# Antibody variants against a HicB-like antitoxin domain protein

The target is the HicB-like antitoxin of toxin-antitoxin system domain-containing protein from Lentilactobacillus.

Target sequence: MVKENARKLTYPIILHHEEIGYSVEIPDIDGAWTRGITKEEALNKAKNIIGTALIDQSKCPKPTPLKDIILSSNNGDAKTTVTVDMDYYQQLMSGKATRRKNA

Starting antibody Fv, numbered sequentially along each chain: VH: QVQLVQSGAEVKKPGSSVKVSCKASGYTFRDFDIEWVRQAPGQGLEWMGIIIISLDETDYNQRFKGRVTITADESTSTAYMELSSLRSEDTAVYYCARENYYLGAAFDLWGQGTLVTVSS VL: DIVMTQTPLSLSVTPGQPASISCRSSQSLYVSKGFNGLHWYLQKPGQSPQLLIYEVSKRFSGVPDRFSGSGSGTDFTLKISRVEAEDVGVYYCMQTRGIKNTFGQGTKLEIK

Folding the sequences together gives this model.
């Protein structure tokens, strides 16, 4: 049976408000983070980092439960999850798709 | 083959404007942001601003606010930086650079630089 | 703004000897799990800057293994284990913790 159906992976992220723009920590992807001028840019880059980092993995990191993520400062940081469509990244690797800015 | 190629050197008078181009080739232009950095003679590097190509959104160093405009044309894979109300202190080499967010937002690709000389 | 301070500003090294350049930030560049938004560039005479080390300690493609980076938080170091003639130029650290990137003043490396 071919596993070409979308595999959706969900990971917690921490969104930081910066003096200018936003940054995103991805606790479960070894040292991964990114940034953007807008929230949407920062989140989209974070999804791309997750998808690209995991596309060739047979075993992916276990997501940390959102409730176990402790925010370290009272500066407007937020925590949420992002869901990454691995079928999309599989298609991107094969040249069948282009990156979506709002994906 | 992956490169950023900038327009040639310019000599300008105080009070005028300059527009420097930065043409990308060998990669998908809208996938990465373009940053502009300048270097006065014998001096260090000074960040000027960024454009997010796919969103057509910009942010600028406060020191240049009101004088710098960064734009991009996806159809030609070219970014532009325009600096207005030029002063002699604006004499510098101007660089465009690609920000690579897979590399912690490091600038992994730089243009060759464009010398802008402002003299009366 | 995050101010980046490099020391020394000038360094003269006998070929084959080690060199060390320090970079200090006015605010922590730490993001998470040891990841810091700190990068090193080399600008050779008459050339554009080129990426040398990204994310503190990761060598960019084609960079010789005699270059290494270390540090975290506010204190970072670039080391060259054995300086060669081709290493002449100005070294810059740059932070990308915030959208407004800032550079150190540069460290000029010369061969004596």
């Amino acid at each position: 049976m071919v596993k070409e159906n979308a595999r959706k992976l969900t990971y917690p992220i921490i969104l930081h408000h910066e003096e200018i723009g936003y940054s995103v920590e991805i606790p479960d992807i070894d040292g991964a983070w990114t940034r953007g001028i807008t929230k949407e840019e920062a989140l989209n880059k974070a999804k791309n980092i997750i998808g690209t980092a995991l596309i060739d993995q047979s075993k992916c990191p276990k997501p940390t439960p959102l409730k176990d993520i402790i925010l370290s400062s009272n500066n407007g940081d937020a925590k949420t999850t992002v869901t990454v469509d691995m079928d999309y990244y599989q298609q991107l690797m094969s040249g069948k798709a282009t990156r979506r800015k709002n994906a | 083959q992956v490169q950023l190629v900038q327009s040639g050197a310019e000599v300008k008078k105080p009070g005028s404007s300059v527009k420097v181009s930065c043409k990308a080739s060998g990669y998908t232009f809208r996938d990465f942001d373009i940053e502009w950095v300048r270097q006065a003679p014998g001096q260090g590097l000074e960040w000027m601003g960024i454009i997010i190509i796919s969103l057509d959104e910009t942010d600028y160093n406060q020191r240049f606010k009101g004088r710098v405009t960064i734009t991009a044309d996806e159809s030609t894979s070219t970014a532009y930086m325009e600096l207005s109300s030029l002063r002699s202190e604006d004499t510098a080499v101007y660089y465009c650079a690609r920000e690579n967010y897979y590399l912690g937002a490091a600038f992994d690709l730089w243009g060759q630089g464009t010398l802008v000389t402002v003299s009366s | 703004d995050i101010v980046m301070t490099q020391t020394p500003l000038s360094l003269s090294v006998t070929p084959g000897q080690p060199a060390s350049i320090s970079c200090r930030s006015s605010q922590s560049l730490y993001v998470s799990k040891g990841f810091n938004g700190l990068h090193w560039y080399l600008q050779k005479p008459g050339q554009s800057p080129q990426l040398l080390i990204y994310e503190v300690s990761k060598r960019f493609s084609g960079v010789p293994d005699r270059f290494s980076g270390s540090g975290s938080g506010t204190d970072f170091t670039l080391k060259i284990s054995r300086v060669e003639a081709e290493d002449v130029g100005v070294y810059y650290c740059m932070q990308t913790r915030g959208i407004k990137n800032t550079f150190g003043q540069g460290t000029k490396l010369e061969i004596k």

All structures and effects here are computed predictions, not measurements, and real binding may differ.

Step 1. Lysine in place of light Gly98 is likely to be highly beneficial for binding, and this variant replaces the starting design as our template. This CDR-L3 position keeps its backbone hydrogen bond to target Arg35, and heavy Ile50 now meets target Ile37. Those contacts alone hardly explain so large a gain.

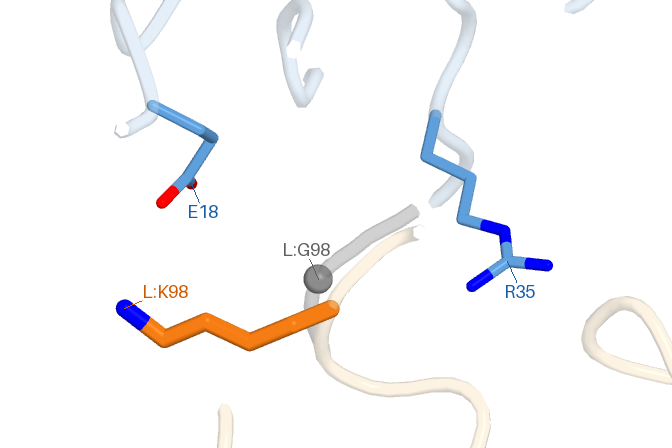
Lysine (new, orange) in place of light Gly98 (old, gray), with target Glu18 and Arg35 in blue. Dashes in these pictures mark polar contacts in a single prediction; only those that persist from model to model count as bonds in the text.

Step 2. Judged against the template, lysine in place of light Phe35 confers little change in predicted binding, so we keep phenylalanine. In CDR-L1, the ring rests against target Gly31 and Trp33. Lysine retains the tryptophan contact and hydrogen bonds to the backbone of target Asp30, apparently an even trade.

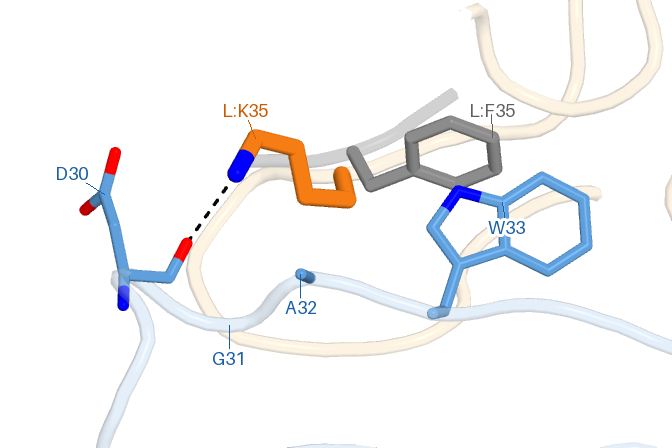
Lysine in place of light Phe35, with target Asp30, Gly31, Ala32 and Trp33.

Step 3. Arginine in place of heavy Tyr101 leads to a large predicted loss of affinity, and the template stands. This CDR-H3 tyrosine lies against Lys45, Asn48 and Ile49 on a target helix and hydrogen bonds to the asparagine. The variant cannot be placed reliably, so repulsion between arginine and target Lys45 is only a possible cause.

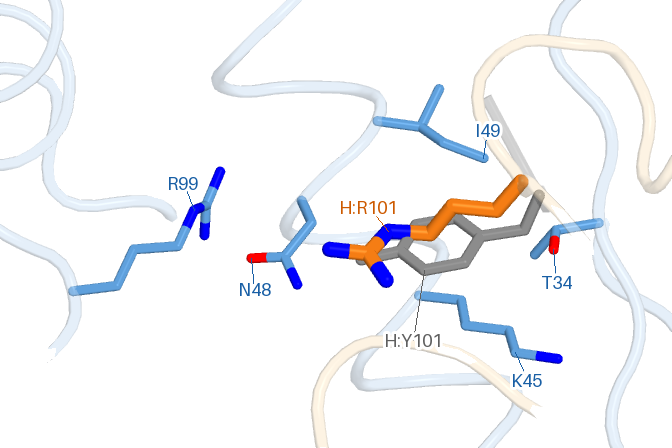
Arginine in place of heavy Tyr101, overlaid on the earlier design's pose, with target Lys45, Asn48 and Ile49.

Step 4. With asparagine in place of heavy Tyr102 and leucine in place of light Ser32, the target is expected to find a much looser partner. We keep neither. The tyrosine covers target Asn48, Ile49 and Thr52, whereas asparagine only grazes the isoleucine. In CDR-L1, leucine touches target Glu25 but cannot make serine's hydrogen bond to it. Either loss could be responsible.

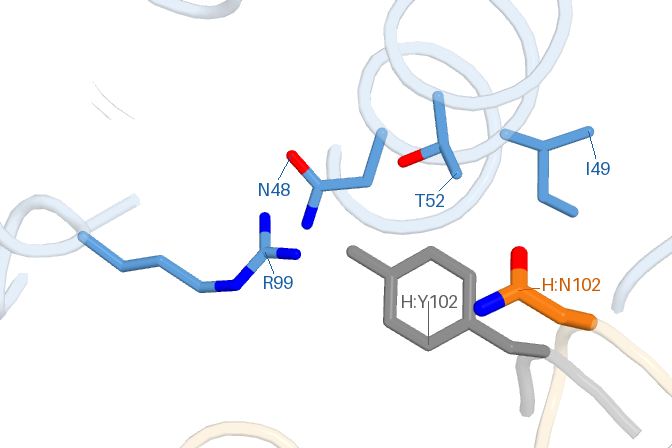
Asparagine in place of heavy Tyr102, with target Asn48, Ile49 and Thr52.

Step 5. The variant with tyrosine in place of heavy Glu99 shows sharply reduced binding in the prediction and is set aside. From CDR-H3, glutamate forms salt bridges with target Arg35 and Lys45. Tyrosine still touches and hydrogen bonds to the arginine, but it is neutral, which suggests that this basic patch needs a negative charge.

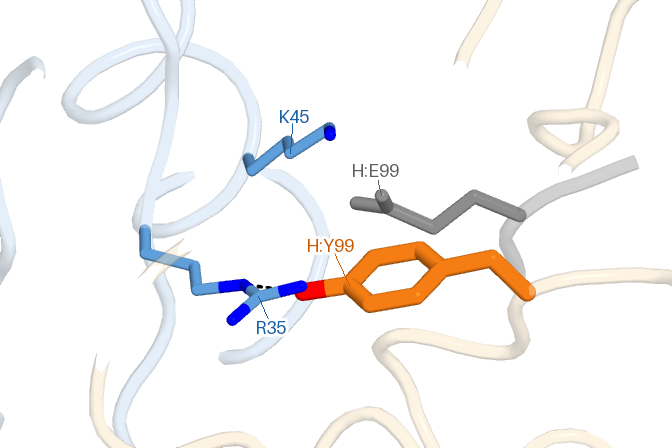
Tyrosine in place of heavy Glu99, with target Arg35 and Lys45.

Step 6. Tryptophan in place of light Thr96 is likely, relative to the template, to be very detrimental to binding, so threonine stays. This CDR-L3 residue sits against target Arg35 and makes a backbone hydrogen bond to it. The much larger indole may not fit, though the variant's pose is too uncertain to tell.

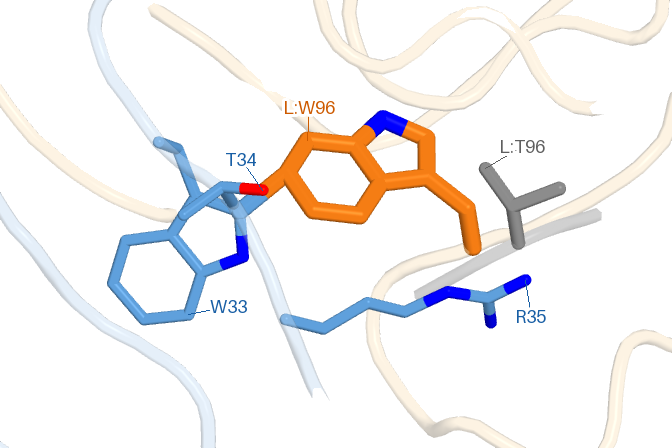
Tryptophan in place of light Thr96, with target Trp33, Thr34 and Arg35.

Step 7. Methionine in place of heavy Leu55 and arginine in place of light Lys100 together confer improved predicted binding, and both enter the template. In CDR-H2, leucine touches target Glu40 and Glu41, and methionine only the former. In CDR-L3, either basic side chain leans on target Ile20. Heavy Tyr102 gains a hydrogen bond to target Thr52, which may help, but we cannot credit either change alone.

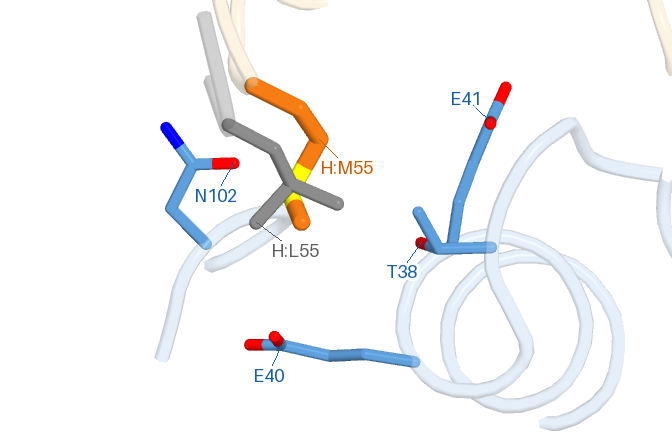
Methionine in place of heavy Leu55, with target Thr38, Glu40 and Glu41.

Step 8. Lysine in place of light Phe35, tried on this newer template, gives a predicted affinity gain and is carried forward. As before, it gives up the ring's contact with target Gly31, stays against target Trp33 and bonds to the backbone of target Asp30. This time it also forms a salt bridge with that aspartate, which may be why the same change fares differently.

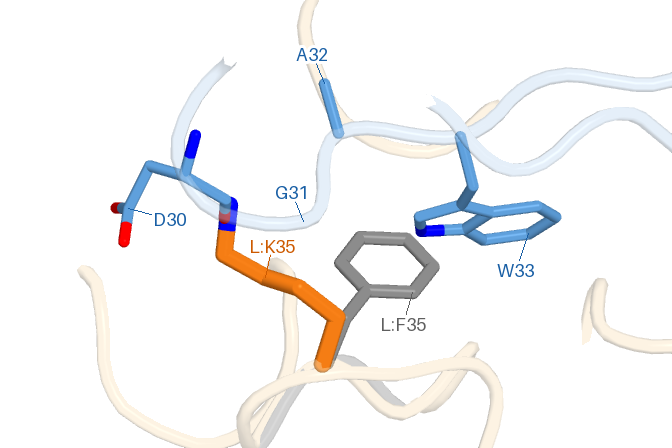
Lysine in place of light Phe35, with target Asp30 through Trp33.

Step 9. Put tryptophan in place of heavy Ala105 and leucine in place of light Thr96, and the target is predicted to find a far looser partner. The template stays. In CDR-H3, alanine only brushes target Arg35, while tryptophan spreads over target Trp33, Thr34, Arg35 and Lys45. Leucine keeps the backbone bond to target Arg35 but shifts its packing to target Trp33, and light Lys35 loses its hydrogen bond to the backbone of target Asp30. The added bulk may crowd this charged region despite the extra contact.

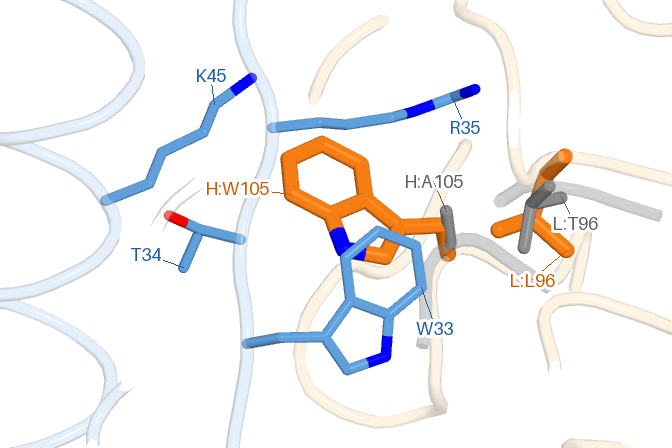
Tryptophan in place of heavy Ala105 and leucine in place of light Thr96, with target Trp33, Thr34, Arg35 and Lys45.

Step 10. The variant with glutamate in place of heavy Met55 and arginine in place of heavy Glu57 shows essentially unchanged modelled binding and is not retained. Arginine removes a negative charge near target Glu41 and touches target Ile37 and Thr38. The new glutamate hydrogen bonds to that threonine but brings a negative charge back beside target Glu40 and Glu41. These CDR-H2 effects may cancel.

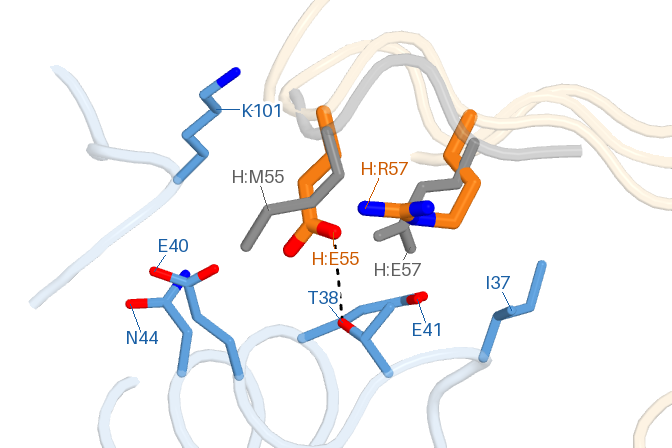
Glutamate in place of heavy Met55 and arginine in place of heavy Glu57, with target Ile37, Thr38, Glu40 and Glu41.

Step 11. Alanine in place of light Gly37 is likely to be neutral for binding, so the template keeps glycine. The added methyl in CDR-L1 firms up a marginal contact with target Trp33, and light Glu55 gains a hydrogen bond to the same residue. However, light Lys35 comes away from that tryptophan, possibly offsetting any benefit.

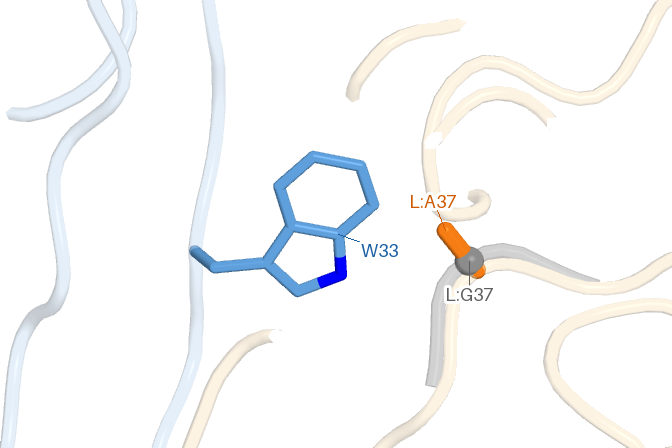
Alanine in place of light Gly37, with target Trp33.

Step 12. Judged against the template, serine in place of heavy Ile52 and tyrosine in place of heavy Gly104 confer better computed binding, and we adopt both. In CDR-H2, serine exchanges packing against target Ile37 and Glu41 for a hydrogen bond to the glutamate. In CDR-H3, where glycine scarcely reaches target Trp33, tyrosine lies against target Ala32 and Trp33 and bonds to the backbone of target Gly31. A hydroxyl suits an acid and a ring offers packing surface, so either change could contribute.

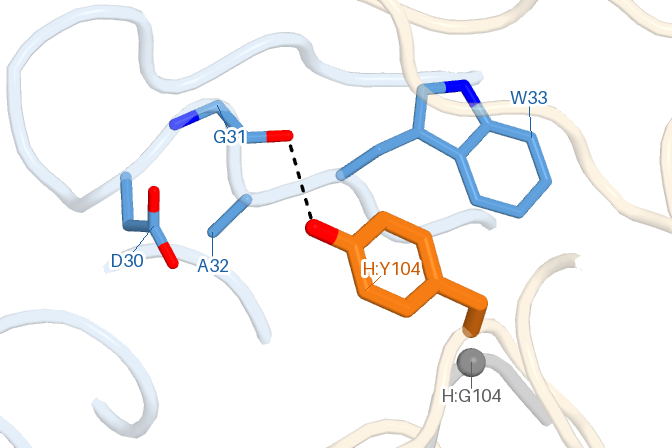
Tyrosine in place of heavy Gly104, with target Gly31, Ala32 and Trp33.

Step 13. Arginine in place of heavy Tyr101 with aspartate in place of light Thr96 brings a steep predicted loss of affinity, and neither is kept. Arginine touches target Lys45 but lacks tyrosine's hold on target Asn48 and Ile49, and neighbouring heavy Tyr102 also loses helix contacts. Aspartate preserves the backbone bond to target Arg35 but not the packing. Step 3 suggests that the change at heavy 101 could suffice, leaving aspartate's effect unknown.

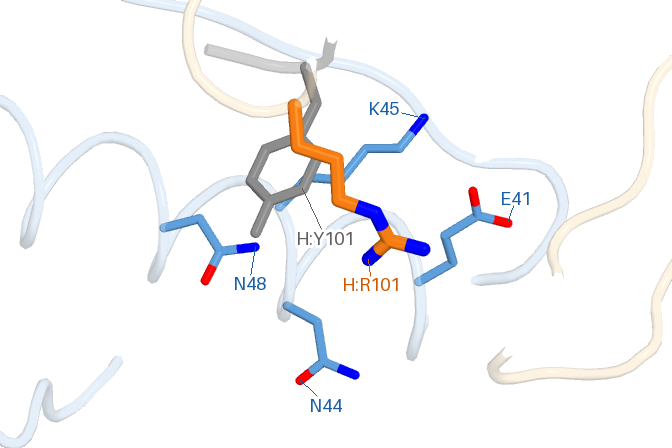
Arginine in place of heavy Tyr101, with the old binder overlaid on the new pose and target Glu41, Asn44, Lys45 and Asn48 drawn.

Step 14. Given lysine in place of light Arg97, the target is expected to find much the same partner, and arginine stays. The CDR-L3 salt bridge to target Glu18 disappears, and lysine only skims target Trp33 and Arg35. That bridge may be dispensable, or a new bond from light Ser32 to the backbone of target Gly31 may compensate.

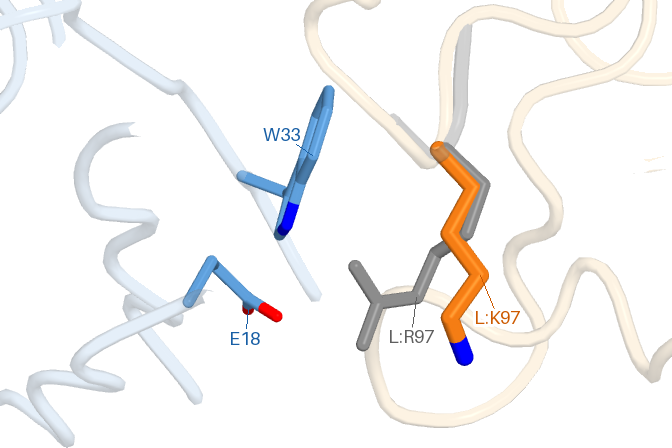
Lysine in place of light Arg97, with target Glu18 and Trp33.

Step 15. The variant with serine in place of light Asn101 shows about the same predicted binding, leaving the template as it is. Both small polar residues hydrogen bond from CDR-L3 to target Arg35, so they seem to do the same job.

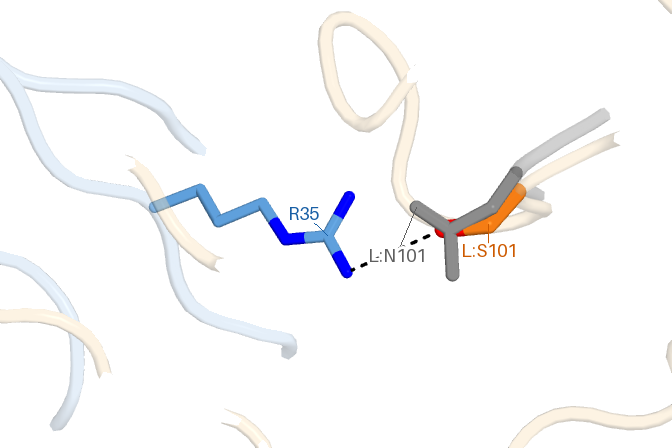
Serine in place of light Asn101, with target Arg35.

Step 16. Aspartate in place of heavy Glu35 and methionine in place of light Ile99 are together likely to be neutral for binding and are not adopted. The shorter acid in CDR-H1 loses the salt bridge to target Arg35. In CDR-L3, methionine keeps target Ile20, Arg35 and Ile37 within reach, but not Gly36. Heavy Glu99 also loses its bridge to target Lys45, so the contacts do not explain why the prediction holds steady.

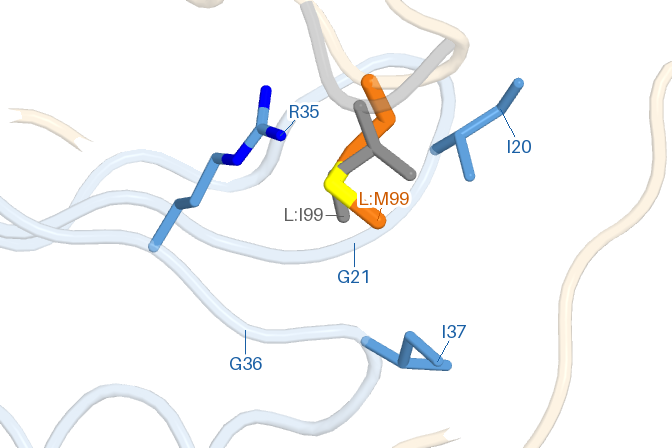
Methionine in place of light Ile99, with target Ile20, Arg35, Gly36 and Ile37.

The best of the series is the template from step 12, which has a confidently modelled interface and is predicted to bind far better than the start. It carries heavy Ser52, Met55 and Tyr104, and light Lys35, Lys98 and Arg100.

Its sequence is: VH: QVQLVQSGAEVKKPGSSVKVSCKASGYTFRDFDIEWVRQAPGQGLEWMGIISISMDETDYNQRFKGRVTITADESTSTAYMELSSLRSEDTAVYYCARENYYLYAAFDLWGQGTLVTVSS VL: DIVMTQTPLSLSVTPGQPASISCRSSQSLYVSKGKNGLHWYLQKPGQSPQLLIYEVSKRFSGVPDRFSGSGSGTDFTLKISRVEAEDVGVYYCMQTRKIRNTFGQGTKLEIK

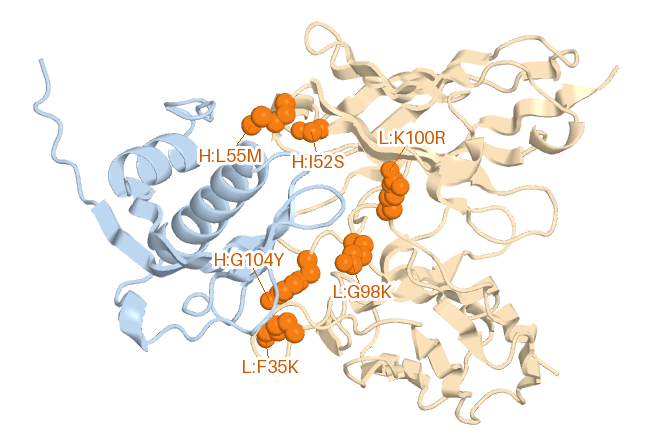
The whole final complex, with the target pale blue, the binder pale orange and the side chains that differ from the start as orange spheres.

So what does this target want? Along its helix, the predictions favor tyrosines at heavy 101 and 102, combining broad packing with hydrogen bonds. Facing target Arg35 and Lys45, they favor an acid at heavy 99, with compact residues at light 96 and probably heavy 105. They also favor lysines at light 35 and 98, which in the final model pair with target Asp30 and Glu18, respectively. Heavy Ser52 with heavy Tyr104, and heavy Met55 with light Arg100, are supported only as pairs, while light 37, 97 and 101 tolerate the conservative changes tried. The predictions argue against replacing the helix-facing tyrosines, removing the charge at heavy 99, or wedging bulky side chains in beside target Arg35.